The target is 2-C-methyl-D-erythritol 4-phosphate cytidylyltransferase, or a domain of it. The site is a face of β-strands with neighboring loops and helices, and the binder is a 121-residue nanobody.

Target sequence: MTEIKVYKLQESKQVEDITTMLKIEGIKHNVFEYEEYTAIEVTGTPLEIIRASTIYQQAIAFKL

Starting nanobody: QVQLVESGGGLVQAGGSLRLSCAASGFLSSDYRTGWYRQAPGKQRELVAAISSRGRTDYADFVKGRFTISRGNAKNTVYLQMNSLSVEDTAVYYCATIQVSDDMFDSKVYWGQGTQVTVSS

Computed backbone of the complex, before any changes:
Amino acid sequence: MTEIKVYKLQESKQVEDITTMLKIEGIKHNVFEYEEYTAIEVTGTPLEIIRASTIYQQAIAFKL
Amino acid sequence: QVQLVESGGGLVQAGGSLRLSCAASGFLSSDYRTGWYRQAPGKQRELVAAISSRGRTDYADFVKGRFTISRGNAKNTVYLQMNSLSVEDTAVYYCATIQVSDDMFDSKVYWGQGTQVTVSS
Repeated sequence: MTEIKVYKLQESKQVEDITTMLKIEGIKHNVFEYEEYTAIEVTGTPLEIIRASTIYQQAIAFKL
Repeated sequence: QVQLVESGGGLVQAGGSLRLSCAASGFLSSDYRTGWYRQAPGKQRELVAAISSRGRTDYADFVKGRFTISRGNAKNTVYLQMNSLSVEDTAVYYCATIQVSDDMFDSKVYWGQGTQVTVSS
């Protein structure tokens, strides 16, 4: 029932965009900053994890 | 096929301490993360602390130095030392292990059955 997914990000703007959307959607998460990257751990139902992965993919997508 | 068994829960007075243990048996990969999560009645399960197979630790903000996660010498047991407990820490505490991977389809979370921690005033 409860699932966990960890996303690794190197850009602070991407972290801000993802966490903002997770807060709006009410999806529980924790942010951990390391020297090499930032990790976002999401904890939730399978549906919430699918939504979080969509948010992540949209945030890392760029023109180019 | 990992089995996780928690122990060490119980009743404790506010300000007191407990040490939780999570023993893993079965398959162990080289890249995994083991953590403690808690769930109070009517609330969502939330991260407390996690430790990677390489020893990196992470703590939720509410821990504020009160709890320490560690791994035993044999690496198949993870501990959560909980100090300065308050009534707000009352919950069922679950151990979980996940394989850390870039491939979502191969990721699997293994949960223990949970151990009750009750903090009385």

Residues are numbered sequentially along each chain. All structures and outcomes here are computed predictions, untested by experiment. Each design is compared with the reference, the best design so far, which is initially the starting nanobody.

Problem: R54D and D58N alter CDR2, where Arg54 has no steady target contact and Asp58 lies against the target's Phe32 and Tyr34, hydrogen-bonding to the latter. Is this design a predicted improvement over the reference?

Solution: No, it is a large step backward. No reliable binding pose emerges, and the two substitutions' effects cannot be separated here.

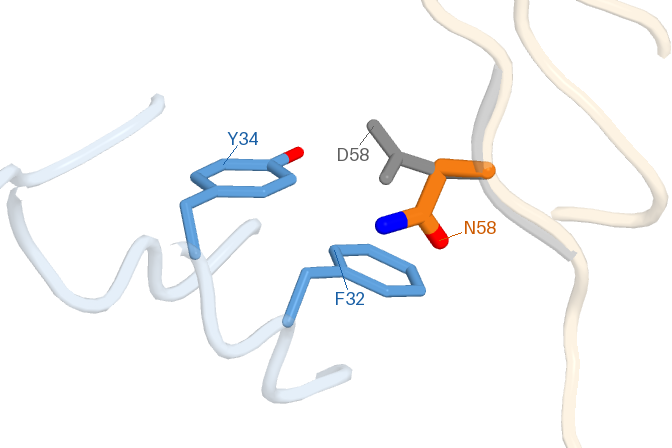
D58N overlaid on the earlier pose near target Phe32 and Tyr34, with the old side chain gray, the new one orange and target residues blue. Only one of the repeated predictions is pictured each time, with dashes for its possible hydrogen bonds; the text follows the consensus of the predictions, so the two can differ.

Problem: V100L enlarges a CDR3 valine that has no consistent contact with the target. Is this design predicted to be a poorer binder?

Solution: Yes, a much poorer one, with an uncertain pose. The valine's contacts do not explain the loss.

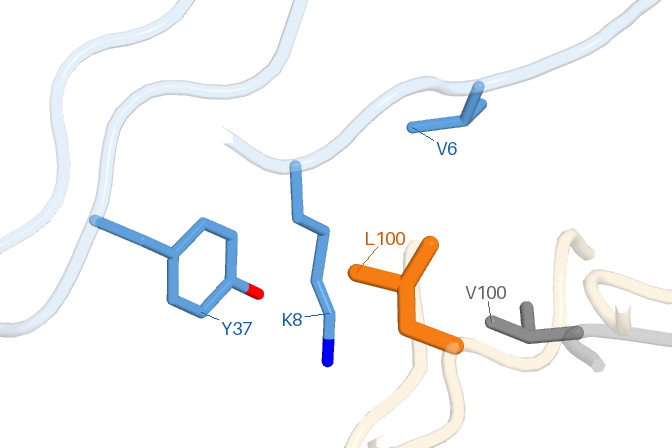
V100L with target Val6, Lys8 and Tyr37.

Problem: Y32P replaces a CDR1 tyrosine with no steady target contact, and S107Q replaces a CDR3 serine that grazes target Lys5. Do they make the modelled association less stable?

Solution: Yes, far less stable, and the binder cannot be placed reliably. Proline may distort CDR1, but neither substitution is isolated.

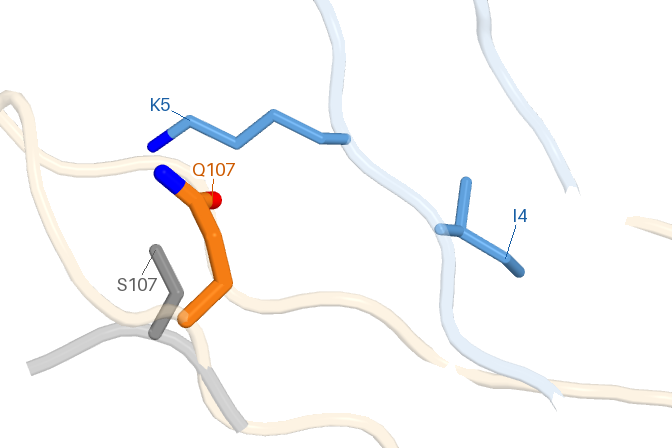
S107Q overlaid on the earlier pose, with target Ile4 and Lys5.

Problem: D58N changes the aspartate against target Phe32 and Tyr34, while M104P replaces a CDR3 methionine that brushes target Lys5. Would you expect them to help the binder engage?

Solution: No, they are predicted to hinder engagement. The pose is unresolved, though D58N, shared with an earlier losing design, is a suspect.

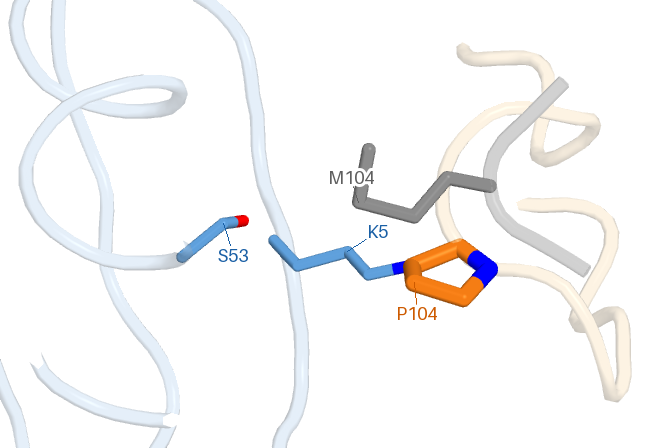
M104P overlaid on the earlier pose, with target Lys5 and Ser53.

Problem: D58N alone turns the carboxylate that hydrogen-bonds to target Tyr34 into a neutral amide. Will the target be bound less tightly?

Solution: Yes, far less tightly in the prediction, with no dependable pose. Asparagine is nearly the same size as aspartate, so the charge or its strength as a hydrogen-bond acceptor probably matters.

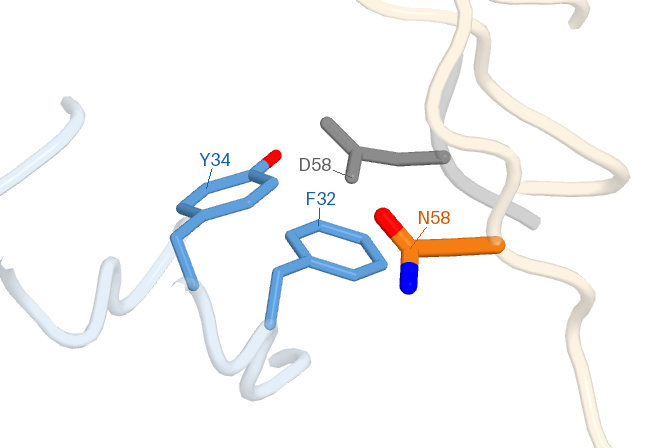
D58N with target Phe32 and Tyr34.

Problem: D58E keeps the negative charge beside target Phe32 and Tyr34 but adds a methylene. Does it improve on the reference's predicted binding?

Solution: No, it is a major setback, and the pose is uncertain. Charge alone seems insufficient, perhaps because the longer chain misplaces the carboxylate.

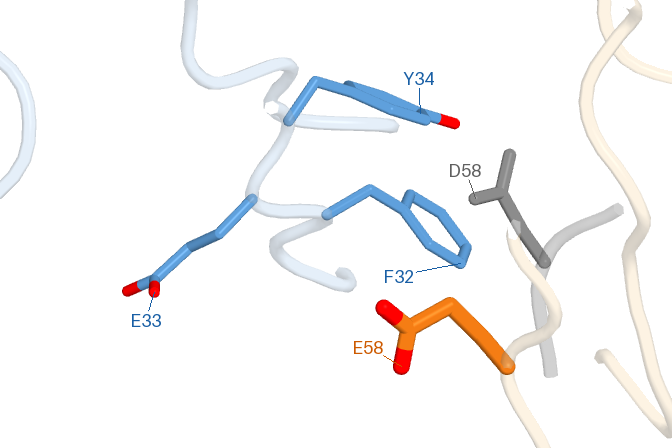
D58E with target Phe32, Glu33 and Tyr34.

Problem: I98L moves the branch point of a CDR3 side chain that rests on target Ile4. Is this design a poorer binder?

Solution: Yes, it is predicted to be far poorer and has no settled pose. Both residues are hydrophobic and equal in size, which suggests that shape matters here.

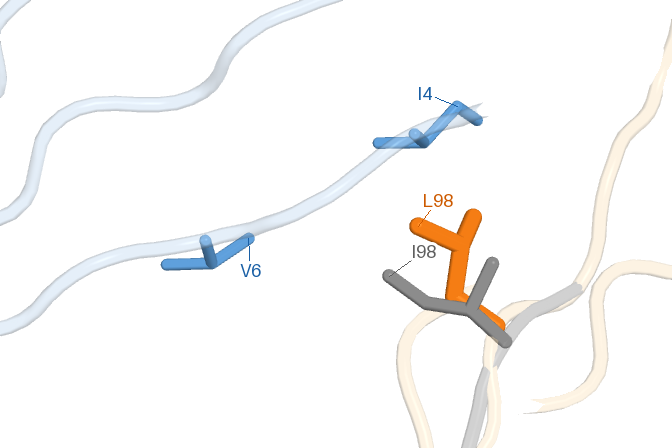
I98L overlaid on the earlier pose, with target Ile4 and Val6.

Problem: D58N neutralizes the partner of target Tyr34, and S101T adds a methyl group to a CDR3 serine without steady target contact. Does association become less stable?

Solution: Yes, the computed association is less stable. The loss is milder than with D58N alone, so threonine may compensate somewhat, but no trustworthy pose shows how.

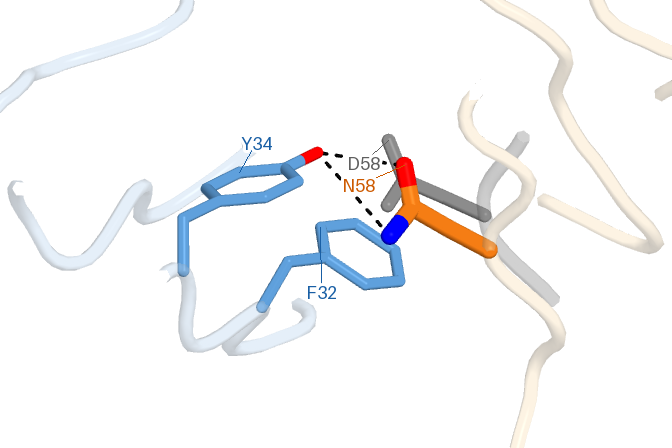
D58N beside target Phe32 and Tyr34.

Problem: V109E puts an acid in place of a CDR3 valine that sits against target Ile4. Would you expect it to help engagement?

Solution: No, it is expected to hinder engagement severely, and no clear pose is found. A carboxylate likely suits this hydrophobic contact poorly, since burying a charge means stripping away its water.

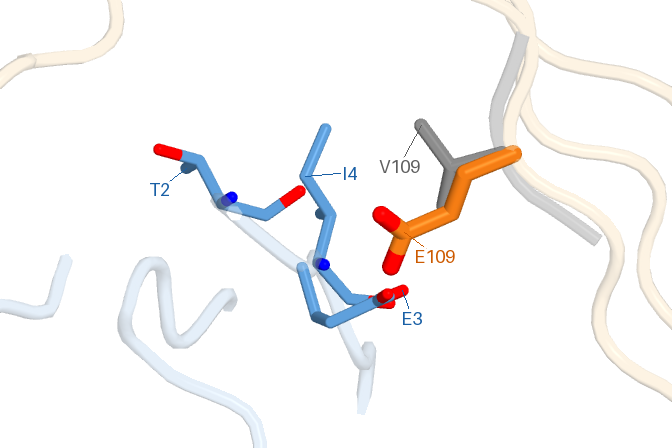
V109E overlaid on the earlier pose, with target Thr2, Glu3 and Ile4.

Problem: R56L removes a CDR2 arginine that lies along target Tyr34 and forms a salt bridge with target Glu36, while I98L reshapes the contact with target Ile4. Will binding be less tight?

Solution: Yes, predicted binding is much weaker, with no reliable pose. I98L is already very damaging alone, so the cost of losing the salt bridge is unknown.

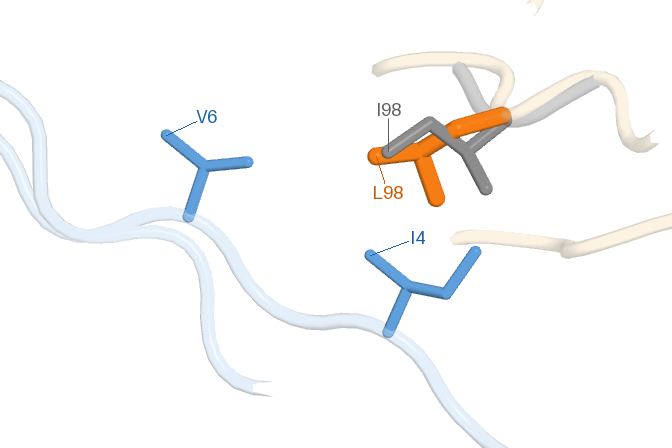
I98L laid onto the earlier pose, beside target Ile4 and Val6.

Problem: V100L and S107Q together lengthen two CDR3 residues, a valine without steady target contact and a serine that skims target Lys5. Is this design an improvement?

Solution: Yes, predicted binding improves, and this design becomes the reference. Leu100 and Gln107 both contact target Val6, and Gln107 hydrogen-bonds to its backbone. Since V100L alone is harmful, glutamine makes the difference in this background, perhaps by reaching the strand and holding the loop where leucine can fit. Whether S107Q would help alone is untested.

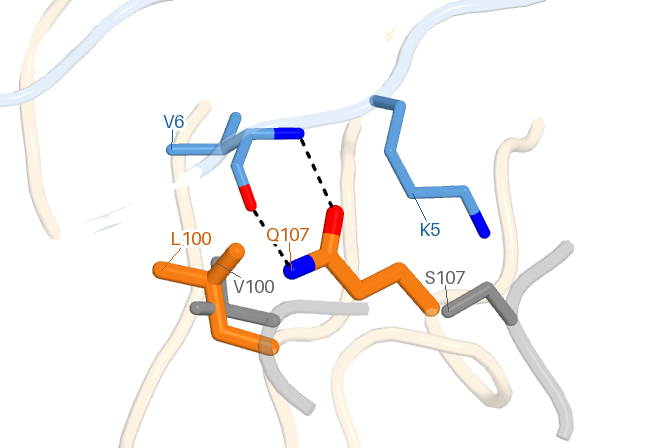
S107Q and V100L with target Lys5 and Val6.

Problem: F105Y adds a hydroxyl to a CDR3 ring in light contact with target Lys5, Ser53 and Gln57. Is this design a poorer binder than the new reference?

Solution: No, it is predicted to be about equivalent, and the substitution is not kept. Tyr105 hydrogen-bonds to target Gln57, but binder Glu46 loses its salt bridge with target Lys28, so the changes may cancel.

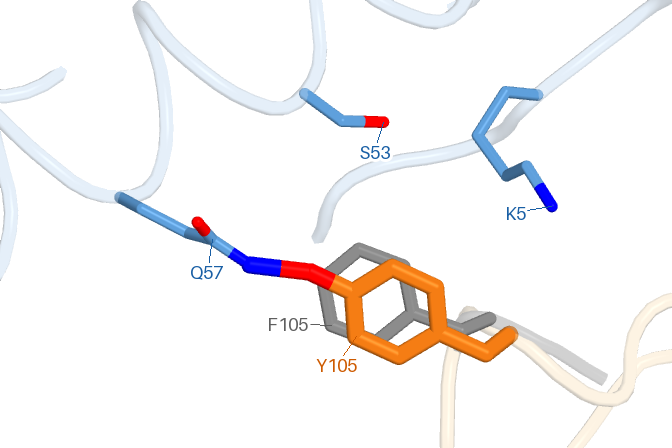
F105Y with target Lys5, Ser53 and Gln57.

Problem: In the reference, Met104 of CDR3 leans on target Tyr7 and Tyr56, and its backbone hydrogen-bonds to target Lys5. Does M104P make the association less stable?

Solution: No, the modelled association becomes more stable, and M104P joins V100L and S107Q in the reference. Pro104 keeps the same contacts, so they do not explain the gain. Its ring may stiffen the loop in the bound shape while offering a nonpolar surface to the tyrosines.

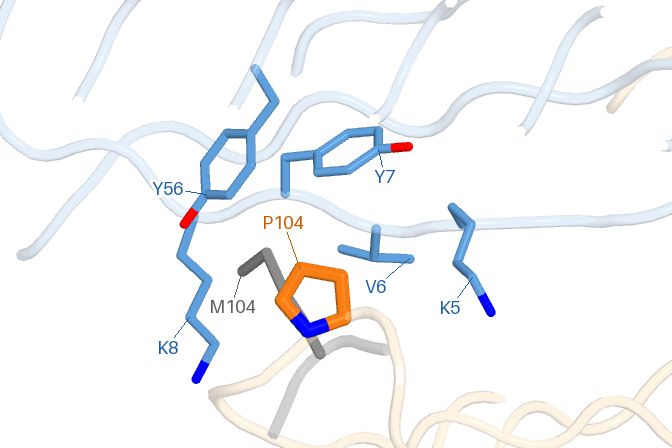
M104P with target Lys5, Val6, Tyr7, Lys8 and Tyr56.

Problem: D58N and S101T are now made in this reference, where Asp58 still meets target Phe32 and Tyr34 and Ser101 has no steady partner. Would you expect them to help?

Solution: No, they are predicted to hinder engagement greatly. Yet Asn58 retains the packing and hydrogen bond, and Thr101 grazes target Lys8. Binder Asp31 also gains a salt bridge with that lysine, while binder Arg33 and Pro104 gain contacts with target Phe32 and Lys5, respectively. These contacts do not account for the loss, although it agrees with the other D58N designs.

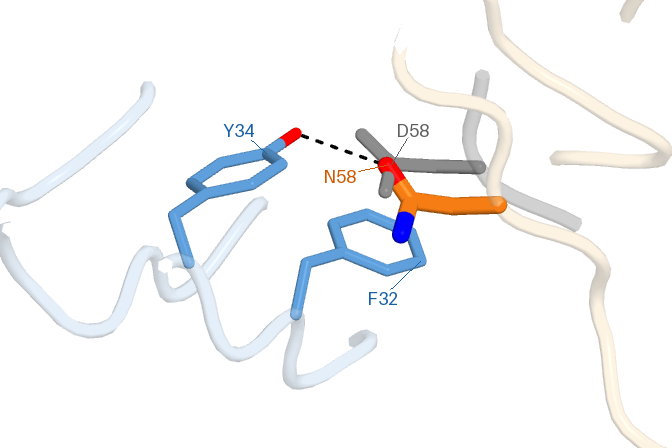
D58N next to target Phe32 and Tyr34.

Problem: D58L offers target Phe32 and Tyr34 a hydrophobic side chain in place of the hydrogen-bonding aspartate. Will the target be held less tightly?

Solution: Yes, computed binding is far weaker, and the pose is undetermined. Leucine might seem suited to aromatic neighbors, but this position appears to need a short carboxylate.

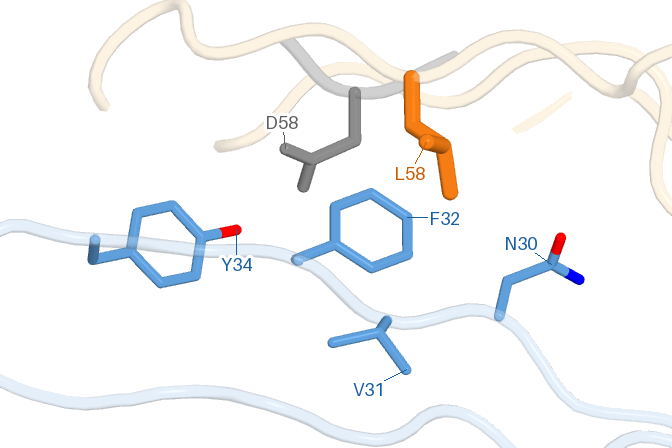
D58L with target Asn30, Val31, Phe32 and Tyr34.

Problem: Y59R replaces a CDR2 tyrosine that just reaches target Phe32. P104R replaces the proline that lies against target Tyr7 and Tyr56 and bonds through its backbone to target Lys5. Is this design an improvement?

Solution: No, predicted binding falls sharply, with no credible pose. A flexible cation near target Lys5 could undo the benefit of proline, but either arginine may be responsible.

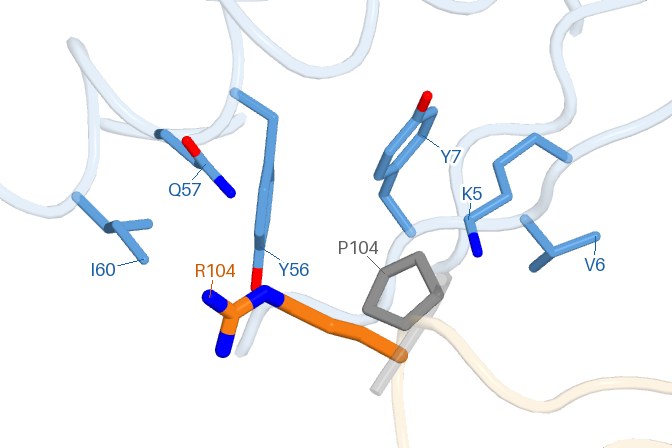
P104R with target Lys5, Val6, Tyr7, Tyr56, Gln57 and Ile60.

Problem: D58R reverses the charge against target Phe32 and Tyr34, and Y59N shrinks the adjacent tyrosine that brushes Phe32. Is this design a poorer binder?

Solution: Yes, it is predicted to be much poorer and cannot be placed with confidence. That fits the other losses at position 58, although Y59N may contribute.

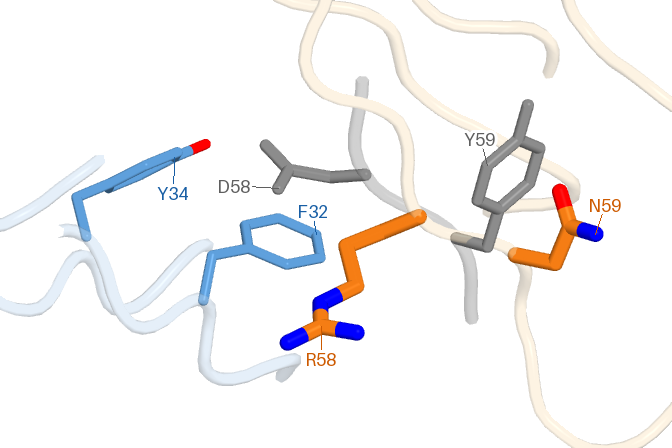
D58R and Y59N with target Phe32 and Tyr34.

The best design overall carries V100L, M104P and S107Q. Its interface is confidently modelled, and its predicted binding is far better than that of the starting nanobody.

Final sequence: QVQLVESGGGLVQAGGSLRLSCAASGFLSSDYRTGWYRQAPGKQRELVAAISSRGRTDYADFVKGRFTISRGNAKNTVYLQMNSLSVEDTAVYYCATIQLSDDPFDQKVYWGQGTQVTVSS

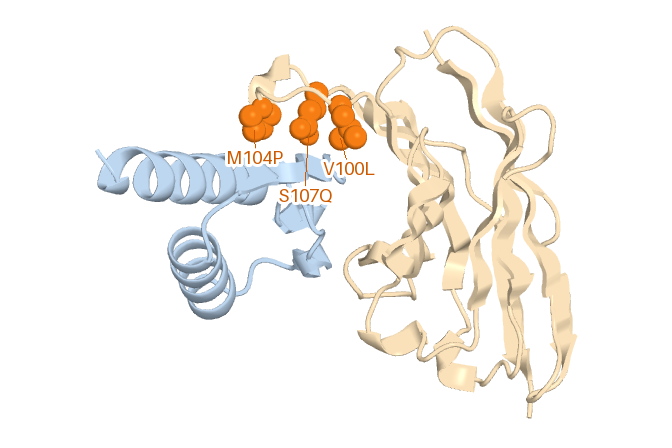
The final complex, with the target pale blue, the binder pale orange and the side chains that differ from the start as orange spheres.

The predictions favor a CDR3 that fits closely along the target's first strand. This calls for β-branched hydrophobic residues, Ile98 and Val109, against target Ile4, and for Leu100 on target Val6 together with Gln107, whose amide reaches the backbone there. A rigid Pro104 suits target Tyr7 and Tyr56, while binder Asp102 pairs with target Lys8.

In CDR2, they favor the short, acidic Asp58 against target Phe32 and Tyr34. The modelled interface also uses salt bridges from binder Arg33, Glu46 and Arg56 to target Glu41, Lys28 and Glu36, respectively. Framework Tyr37, Leu47 and Trp111 supply aromatic and hydrophobic surface around target Thr2, Ile4, Phe32 and Glu41. None of these six binder positions is tested alone.

The predictions argue against replacing Asp58, even conservatively, changing the branching at 98, placing an acid at 109, or introducing Leu100 without Gln107. Paired arginines at 59 and 104 are also disfavored, and extra contacts alone do not ensure better predicted binding.